Interviewer: The target is the phosphocarrier protein HPr from Clostridia.

Target sequence: MVTEKITVLNPSGLHARPASNFVQTTGQFKSTVHFSKGGNIYNGKSILSVLSACVKYKDEIELQINGSDENKALDFISAAIKNGLGEEIKG

Starting nanobody, numbered sequentially along the chain: QWQLVESGGGLVQAGGSLRLSCTASGFISSLTAVGWYRQTAGNEREWVAFINRGGNTNYADSVKGRFTISRDNAKNTVYLQMNSLKPEDTAVYYCAAKYRDDYEDSWGQGTPVTVSS

A model of the two together, with the target as the first chain:
């Protein structure tokens, strides 16, 4: 298992469009993908779970990735989040 | 134990409408979120629509403006109203739900929808 803490900088958080892009990204990997926010754990491969987490601008999440491709998954998924998941982030 | 059952699928001509229903064995007011997905043969399931306990909705771009998700707690049912149907909307439609802090979604068995040209 590998983990990384990431601050989400999308101005409207992980709303429908970036949430969809997130799940499309996580779905490319065989590893399980979860993230924690506020003491709760969410399935990063389920858009229902991601949208339900209500991740907002400047919320911190912790990615938790476990599997045969976990290192590649962490590198790719964390970069996708930091790049805004198809949106312009607010600096 | 959570059980989800879809209904309302069928054959419809392009431009027509259908309303899908999703009924739960427990109270739908206890679900954190409910969504609709669809799947064509040989492809992965595609998310279509989402509604949370507060009534907030989200849609995939491919259906926005044509499909409406709603919930009726008194009837213990979540609906997907599908208007202006196209042949590319042909799929098996699945209801899925998230219960509180569960990691895994619960899934229905699916209801087939065929849109003929």
């Amino acid at each position: 298992m590998v983990t990384e803490k990431i601050t989400v900088l999308n101005p409207s958080g992980l709303h429908a469009r970036p949430a969809s892009n997130f799940v499309q990204t996580t779905g490319q990997f065989k590893s399980t993908v979860h993230f924690s926010k506020g003491g709760n754990i969410y399935n990063g491969k389920s858009i229902l779970s991601v949208l339900s987490a209500c991740v907002k601008y400047k919320d911190e999440i912790e990615l938790q990735i476990n599997g045969s491709d976990e290192n590649k998954a962490l590198d790719f998924i964390s970069a996708a989040i930091k790049n805004g998941l198809g949106e312009e982030i607010k600096g | 134990q959570w059980q989800l059952v879809e209904s309302g699928g069928g054959l419809v001509q392009a431009g027509g409408s259908l309303r899908l229903s999703c009924t739960a064995s427990g109270f739908i007011s206890s679900l954190t979120a409910v969504g609709w997905y669809r799947q064509t043969a040989g492809n992965e399931r595609e998310w279509v629509a989402f509604i949370n306990r507060g009534g907030n909705t989200n849609y995939a771009d491919s259906v926005k403006g044509r499909f409406t998700i709603s919930r009726d707690n008194a009837k213990n049912t979540v609906y997907l109203q599908m208007n202006s149907l196209k042949p590319e909307d042909t799929a098996v439609y699945y209801c899925a739900a998230k219960y509180r802090d569960d990691y895994e979604d619960s899934w229905g068995q699916g209801t087939p929808v065929t849109v003929s040209s």

Every structure and binding effect discussed here is a computed prediction, not a measurement.

The first step is E104M, in the binder's CDR3, where the glutamate only grazes target N43. How does methionine fare?

Designer: It ranks lower than the starting design, and no reliable binding pose emerges. So light a contact does not explain the loss. The starting design stays as the parent sequence, the best so far, on which the next mutation is made.

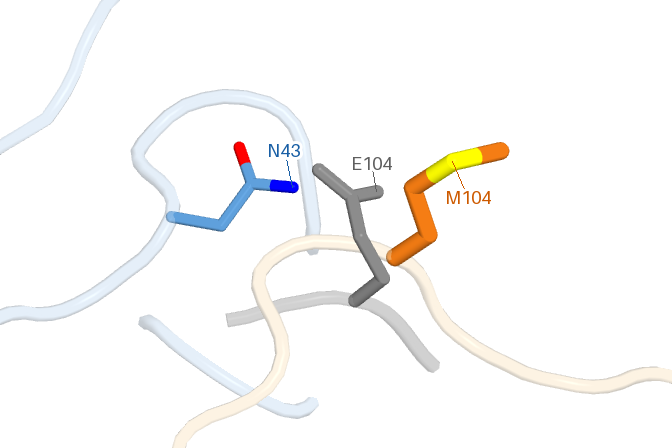
E104M beside target N43, with the old side chain in gray, the new one in orange and the target residue in blue. The close-ups each come from a single predicted structure, whose polar contacts are dashed; the text follows the consensus of the predictions, so the two can differ.

Interviewer: Next is A97I, also in CDR3. The alanine just brushes L48, on a target helix. What happens?

Designer: The predicted effect is negative, and the binder's placement becomes uncertain. Isoleucine is larger and branches next to the backbone, so it may need room that this position lacks.

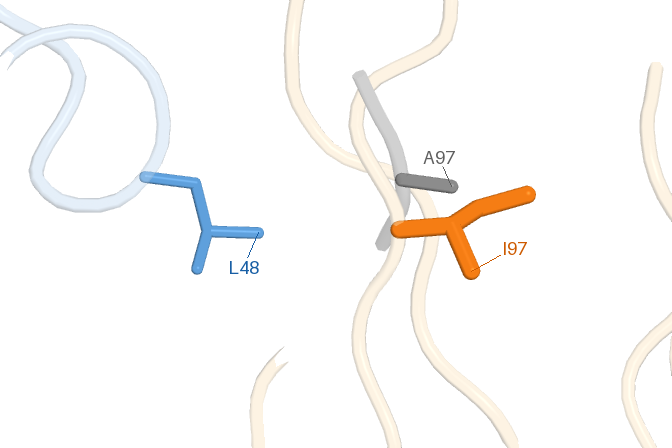
A97I, shown with target L48.

Interviewer: In CDR2, binder F50 rests against target L48 and L51. What does F50Q do?

Designer: It scores below the parent sequence, with no dependable pose. Glutamine probably gives up the ring's packing and puts a polar amide beside two leucines whose side chains cannot hydrogen-bond to it.

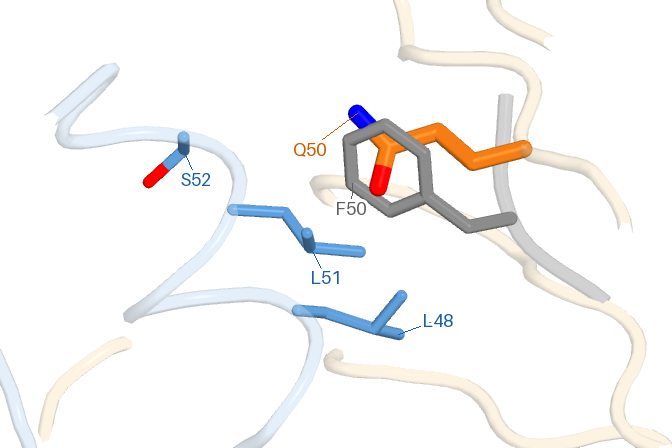
F50Q with target L48, L51 and S52.

Interviewer: S30G changes a CDR1 serine that has no consistent contact with the target. How does it compare?

Designer: It ranks about level. Glycine makes no lasting contact either, which suggests the position matters little to this interface. The parent sequence keeps S30.

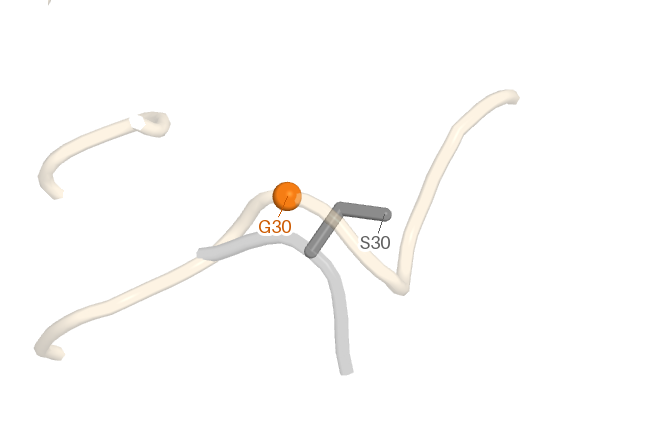
S30G, with no target residue near enough to be drawn.

Interviewer: What about F50R, which puts arginine where the ring meets target L48 and L51?

Designer: That variant is predicted to bind worse and has no well-defined pose. A long, charged side chain is likely a poor match for the leucines, since burying a charge without a partner is costly.

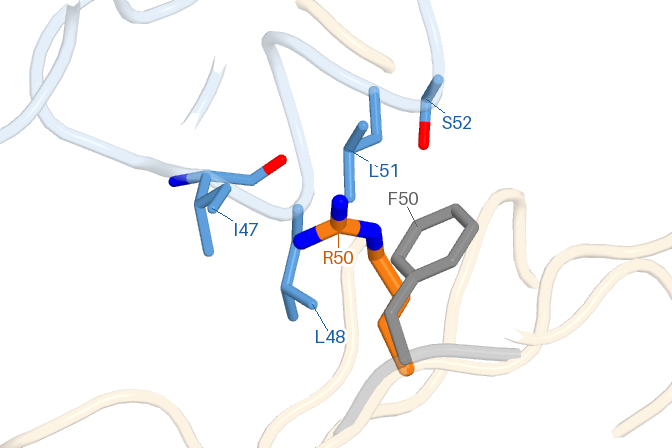
F50R laid onto the parent sequence's pose, with target I47, L48, L51 and S52.

Interviewer: E104Q turns the acid that skims target N43 into an amide. What is the result?

Designer: It comes out behind in the prediction, and the pose is unresolved. Glutamine keeps roughly the shape of glutamate but, like methionine, lacks its charge. That charge may matter, although no contact with the target shows why.

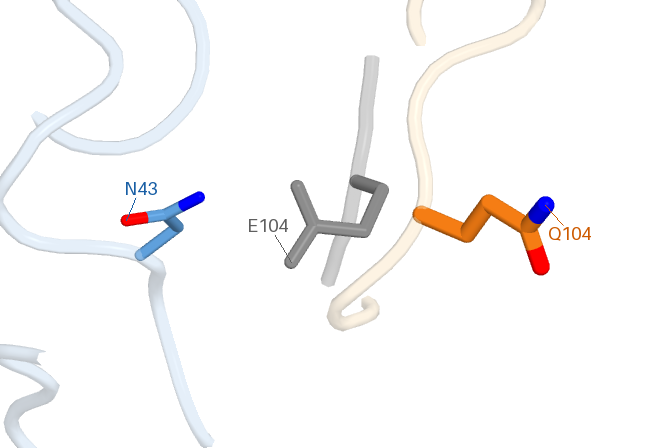
E104Q next to target N43.

Interviewer: Binder D105, in CDR3, hydrogen-bonds to S46 in a target loop and lies against target L48. How does D105P do?

Designer: It ranks lower, with no trustworthy arrangement of the complex. Proline's side chain cannot make that hydrogen bond, and its ring restricts the backbone. Either could be responsible, and this step does not separate them.

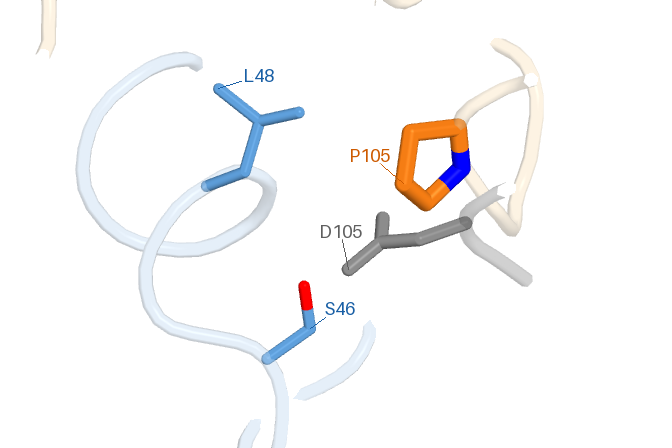
D105P with target S46 and L48.

Interviewer: A97Y places an aromatic ring where alanine lightly touches target L48. Where does it rank?

Designer: Below the parent sequence, and the binder cannot be placed with confidence. Isoleucine and tyrosine differ in chemistry but both add bulk, so limited space is a reasonable inference.

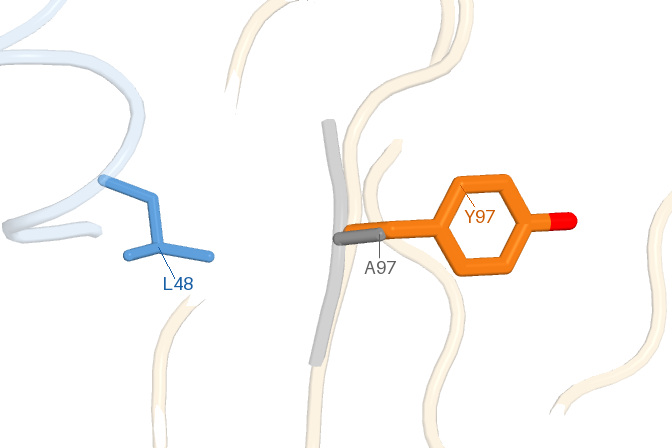
A97Y overlaid on the parent sequence's pose, beside target L48.

Interviewer: Its CDR3 neighbor A96 also has only a marginal contact with target L48. What about A96F?

Designer: The predicted effect is negative, with no clear pose. A large ring at the base of CDR3 might crowd the interface or disturb the binder's own packing. Both alanines stay.

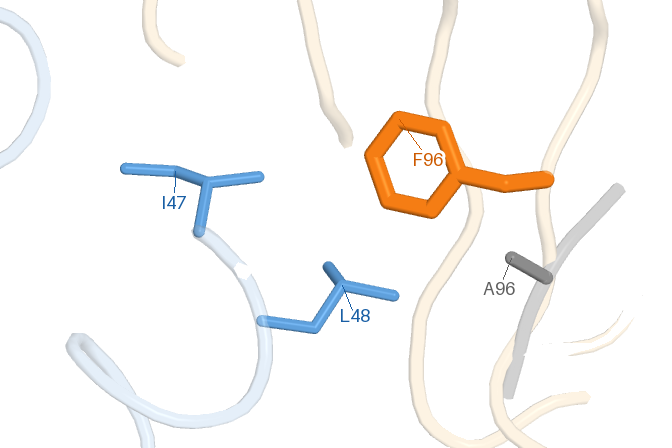
A96F with target I47 and L48.

Interviewer: F50N swaps the ring on target L48 and L51 for a short amide. How does that go?

Designer: It comes out behind in the prediction and leaves the docking uncertain. As with glutamine, the amide seems to offer nothing that makes up for the lost packing.

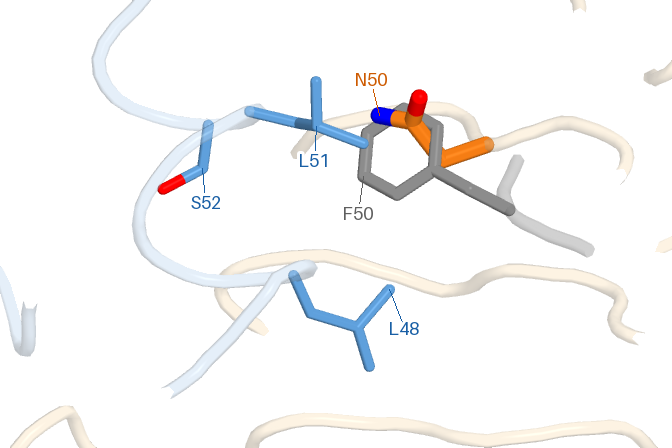
F50N near target L48, L51 and S52.

Interviewer: And F50L, which presents a leucine to those same two target leucines?

Designer: It scores below the parent sequence, again without a reliable pose. Hydrophobicity alone is apparently not enough here. A branched leucine fills space differently from a flat ring, so shape may count.

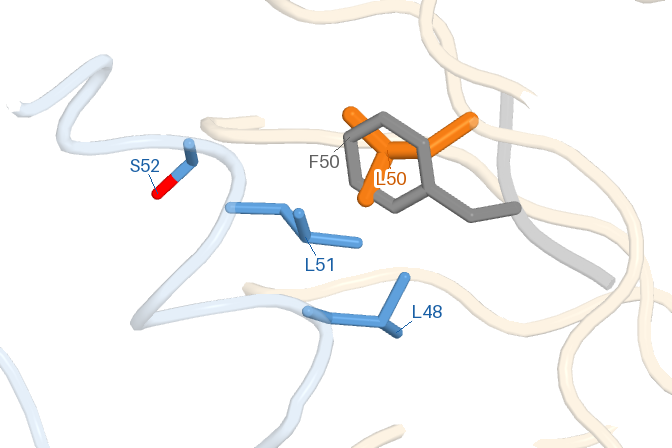
F50L alongside target L48, L51 and S52.

Interviewer: In CDR1, A33 just reaches target L48 and S52. What does A33Y give?

Designer: A variant predicted to bind worse, with no settled position on the target. Even alanine reaches the target helix, so tyrosine may be too large to let the surfaces meet.

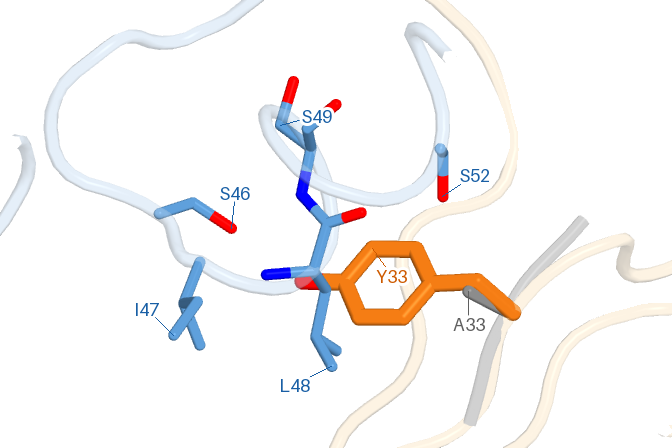
A33Y laid onto the parent sequence's pose, with target S46, I47, L48, S49 and S52.

Interviewer: Binder K98, in CDR3, leans on target S49. How does K98F compare?

Designer: It ranks lower, and its pose is too uncertain to interpret. A broad, rigid ring may fit poorly where a flexible lysine can bend aside. The parent sequence is still the starting design.

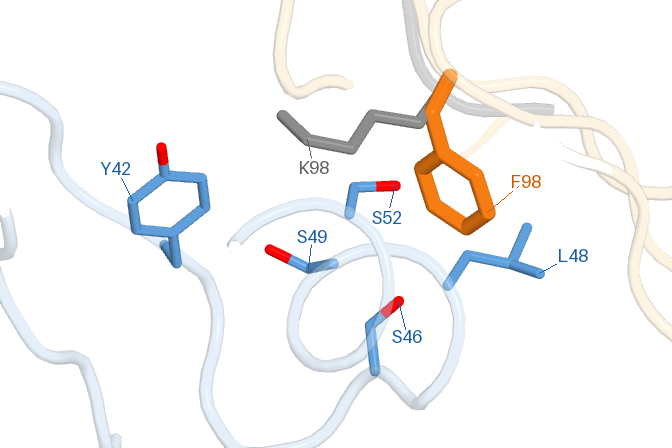
K98F overlaid on the parent sequence's pose, among target Y42, S46, L48, S49 and S52.

Interviewer: Y103, in CDR3, sits against target I41 and has a hydrogen bond involving the backbone with target N43, both strand residues. What happens with Y103R?

Designer: The prediction is essentially unchanged. Arginine only grazes target N43, while binder K98 picks up packing against target L48. Losses and gains may cancel, and the tyrosine ring looks dispensable. The mutation is not carried forward.

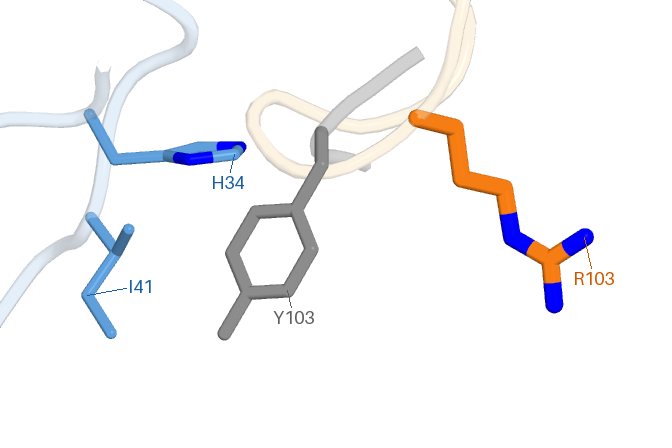
Y103R with target H34 and I41.

Interviewer: K98V replaces the lysine on target S49 with valine. What is the effect?

Designer: It comes out ahead in the prediction. V98 packs against target L48, and binder F50 gains a contact with target S52. A compact, nonpolar side chain probably suits the leucine's surface without lysine's charge or phenylalanine's bulk. K98V becomes the parent sequence.

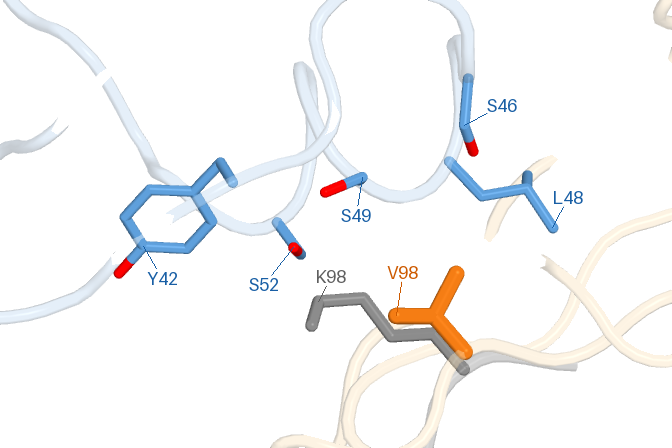
K98V among target Y42, S46, L48, S49 and S52.

Interviewer: In that parent sequence, binder Y103 lies against target H34 and keeps its backbone hydrogen bond with target N43. How does Y103T do?

Designer: It scores above the parent sequence. Threonine makes only a faint contact with target N43, so the contacts do not explain the gain. A smaller side chain might let CDR3 settle more comfortably, but that is conjecture. The parent sequence is now K98V/Y103T.

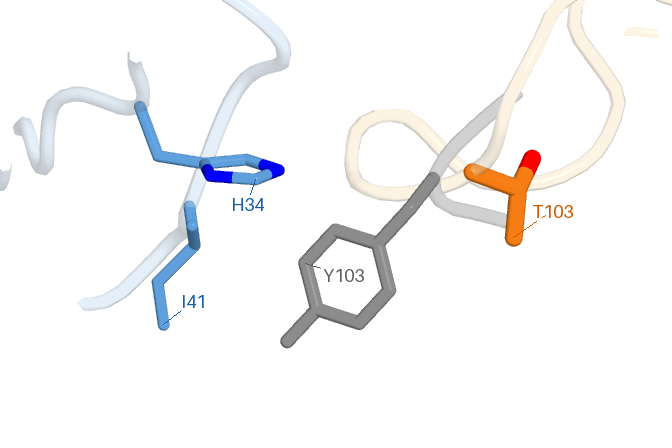
Y103T beside target H34 and I41.

Interviewer: D101, in CDR3, now packs against target Y42. It has a backbone-to-backbone hydrogen bond with target N43, a backbone hydrogen bond with S49 and a hydrogen bond to S52. What does D101P do?

Designer: The variant is predicted to bind better. Proline keeps the packing on target Y42 and the backbone bonds with N43 and S49, though the bond to S52 is lost. Because proline restricts backbone motion, it may hold the loop in a shape that already fits. Removing a charge from the interface could also help. K98V/D101P/Y103T goes forward.

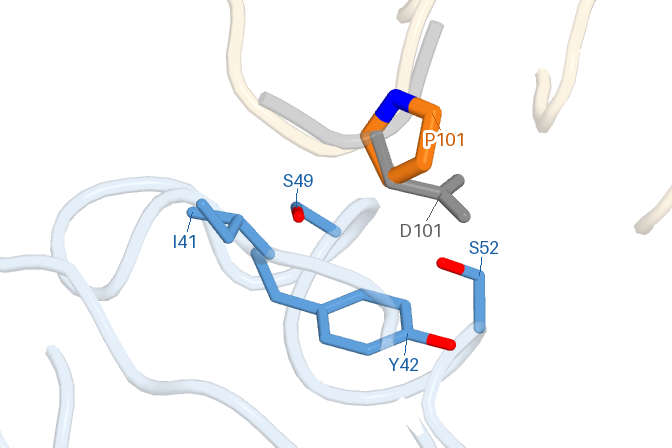
D101P with target I41, Y42, S49 and S52.

Interviewer: On this background, binder F50 contacts target L48, L51 and S52. How does F50L fare here?

Designer: It ranks lower. Leucine still meets target L48 and L51 but loses S52, while binder A33 gains packing on target L48. That exchange apparently does not repay the loss of the ring. Leucine falls behind on both backgrounds, and the parent sequence is unchanged.

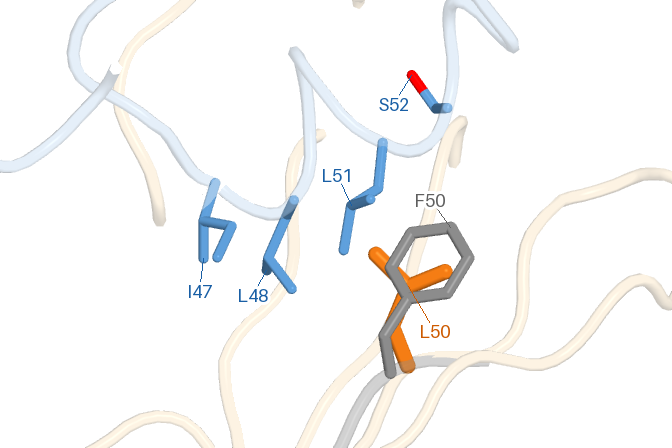
F50L with target I47, L48, L51 and S52.

Interviewer: F50S puts serine in place of that same ring on target L48, L51 and S52. What is the outcome?

Designer: The predicted effect is positive, and the mutation is kept. Serine itself hardly reaches target L48 and L51, but binder A33 now packs against target L48, and binder N52 against target S52. A very small side chain may let neighboring residues close in on the helix in a way the larger replacements do not. Serine appears only on this background, however, and glutamine, asparagine and arginine only on the starting one, so the benefit could depend on the CDR3 mutations.

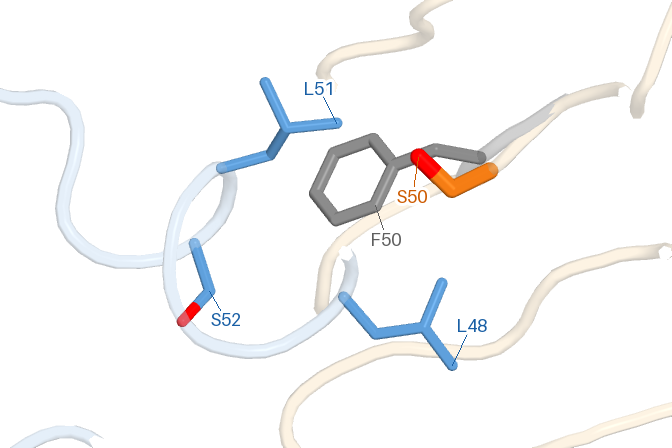
F50S beside target L48, L51 and S52.

Interviewer: Which design ranks highest overall?

Designer: F50S/K98V/D101P/Y103T, which ranks far above the starting design and has a confidently predicted interface.

Its sequence is: QWQLVESGGGLVQAGGSLRLSCTASGFISSLTAVGWYRQTAGNEREWVASINRGGNTNYADSVKGRFTISRDNAKNTVYLQMNSLKPEDTAVYYCAAVYRPDTEDSWGQGTPVTVSS

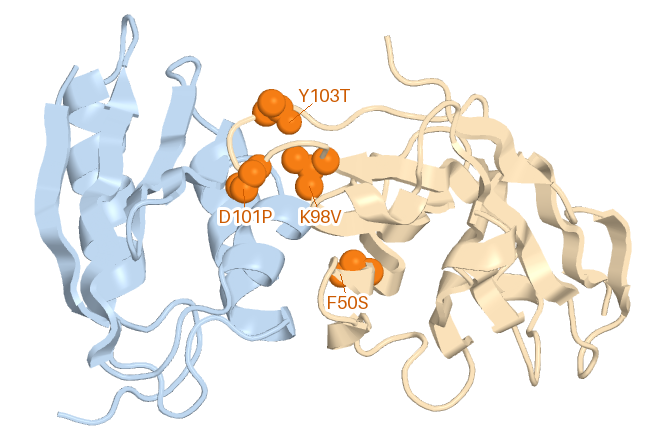
The whole final complex, with the target in pale blue, the binder in pale orange and the side chains that differ from the start as orange spheres.

Interviewer: What does this target want from a binder?

Designer: The predictions favor close, nonpolar packing around target I47, L48 and L51. Binder A33, V98 and framework Y37 surround target L48. Framework W47 covers target A16, I47 and L51, while in CDR2, N58 meets target L51 and N52 meets target S52.

Polar contacts complete the modeled site. Binder P101 rests on target Y42, pairs backbone to backbone with target N43 and has a backbone hydrogen bond with target S49. Binder D102 packs against target I41, pairs with its backbone and has a backbone hydrogen bond with target H34. In this final model, binder T103 also has a backbone hydrogen bond with target N43. Binder D105 hydrogen-bonds to target S46, and framework D61 forms a salt bridge with target R17. No step varies binder Y37, W47, N52, N58, D61 or D102, so their roles rest on the modeled contacts alone.

Among the binder positions that do vary, the predictions favor a compact hydrophobic residue at 98, proline at 101, threonine at 103 and, with those in place, a small serine at 50. They also favor keeping the alanines at 33, 96 and 97 and the acids at 104 and 105. They disfavor bulky side chains at 33, 96 and 97, phenylalanine at 98, proline at 105 and leucine at 50, along with amides or arginine at 50, at least on the starting background. Taken together, they favor modest side chains that leave room for the target's helix, beside a CDR3 backbone shaped to pair with its strand.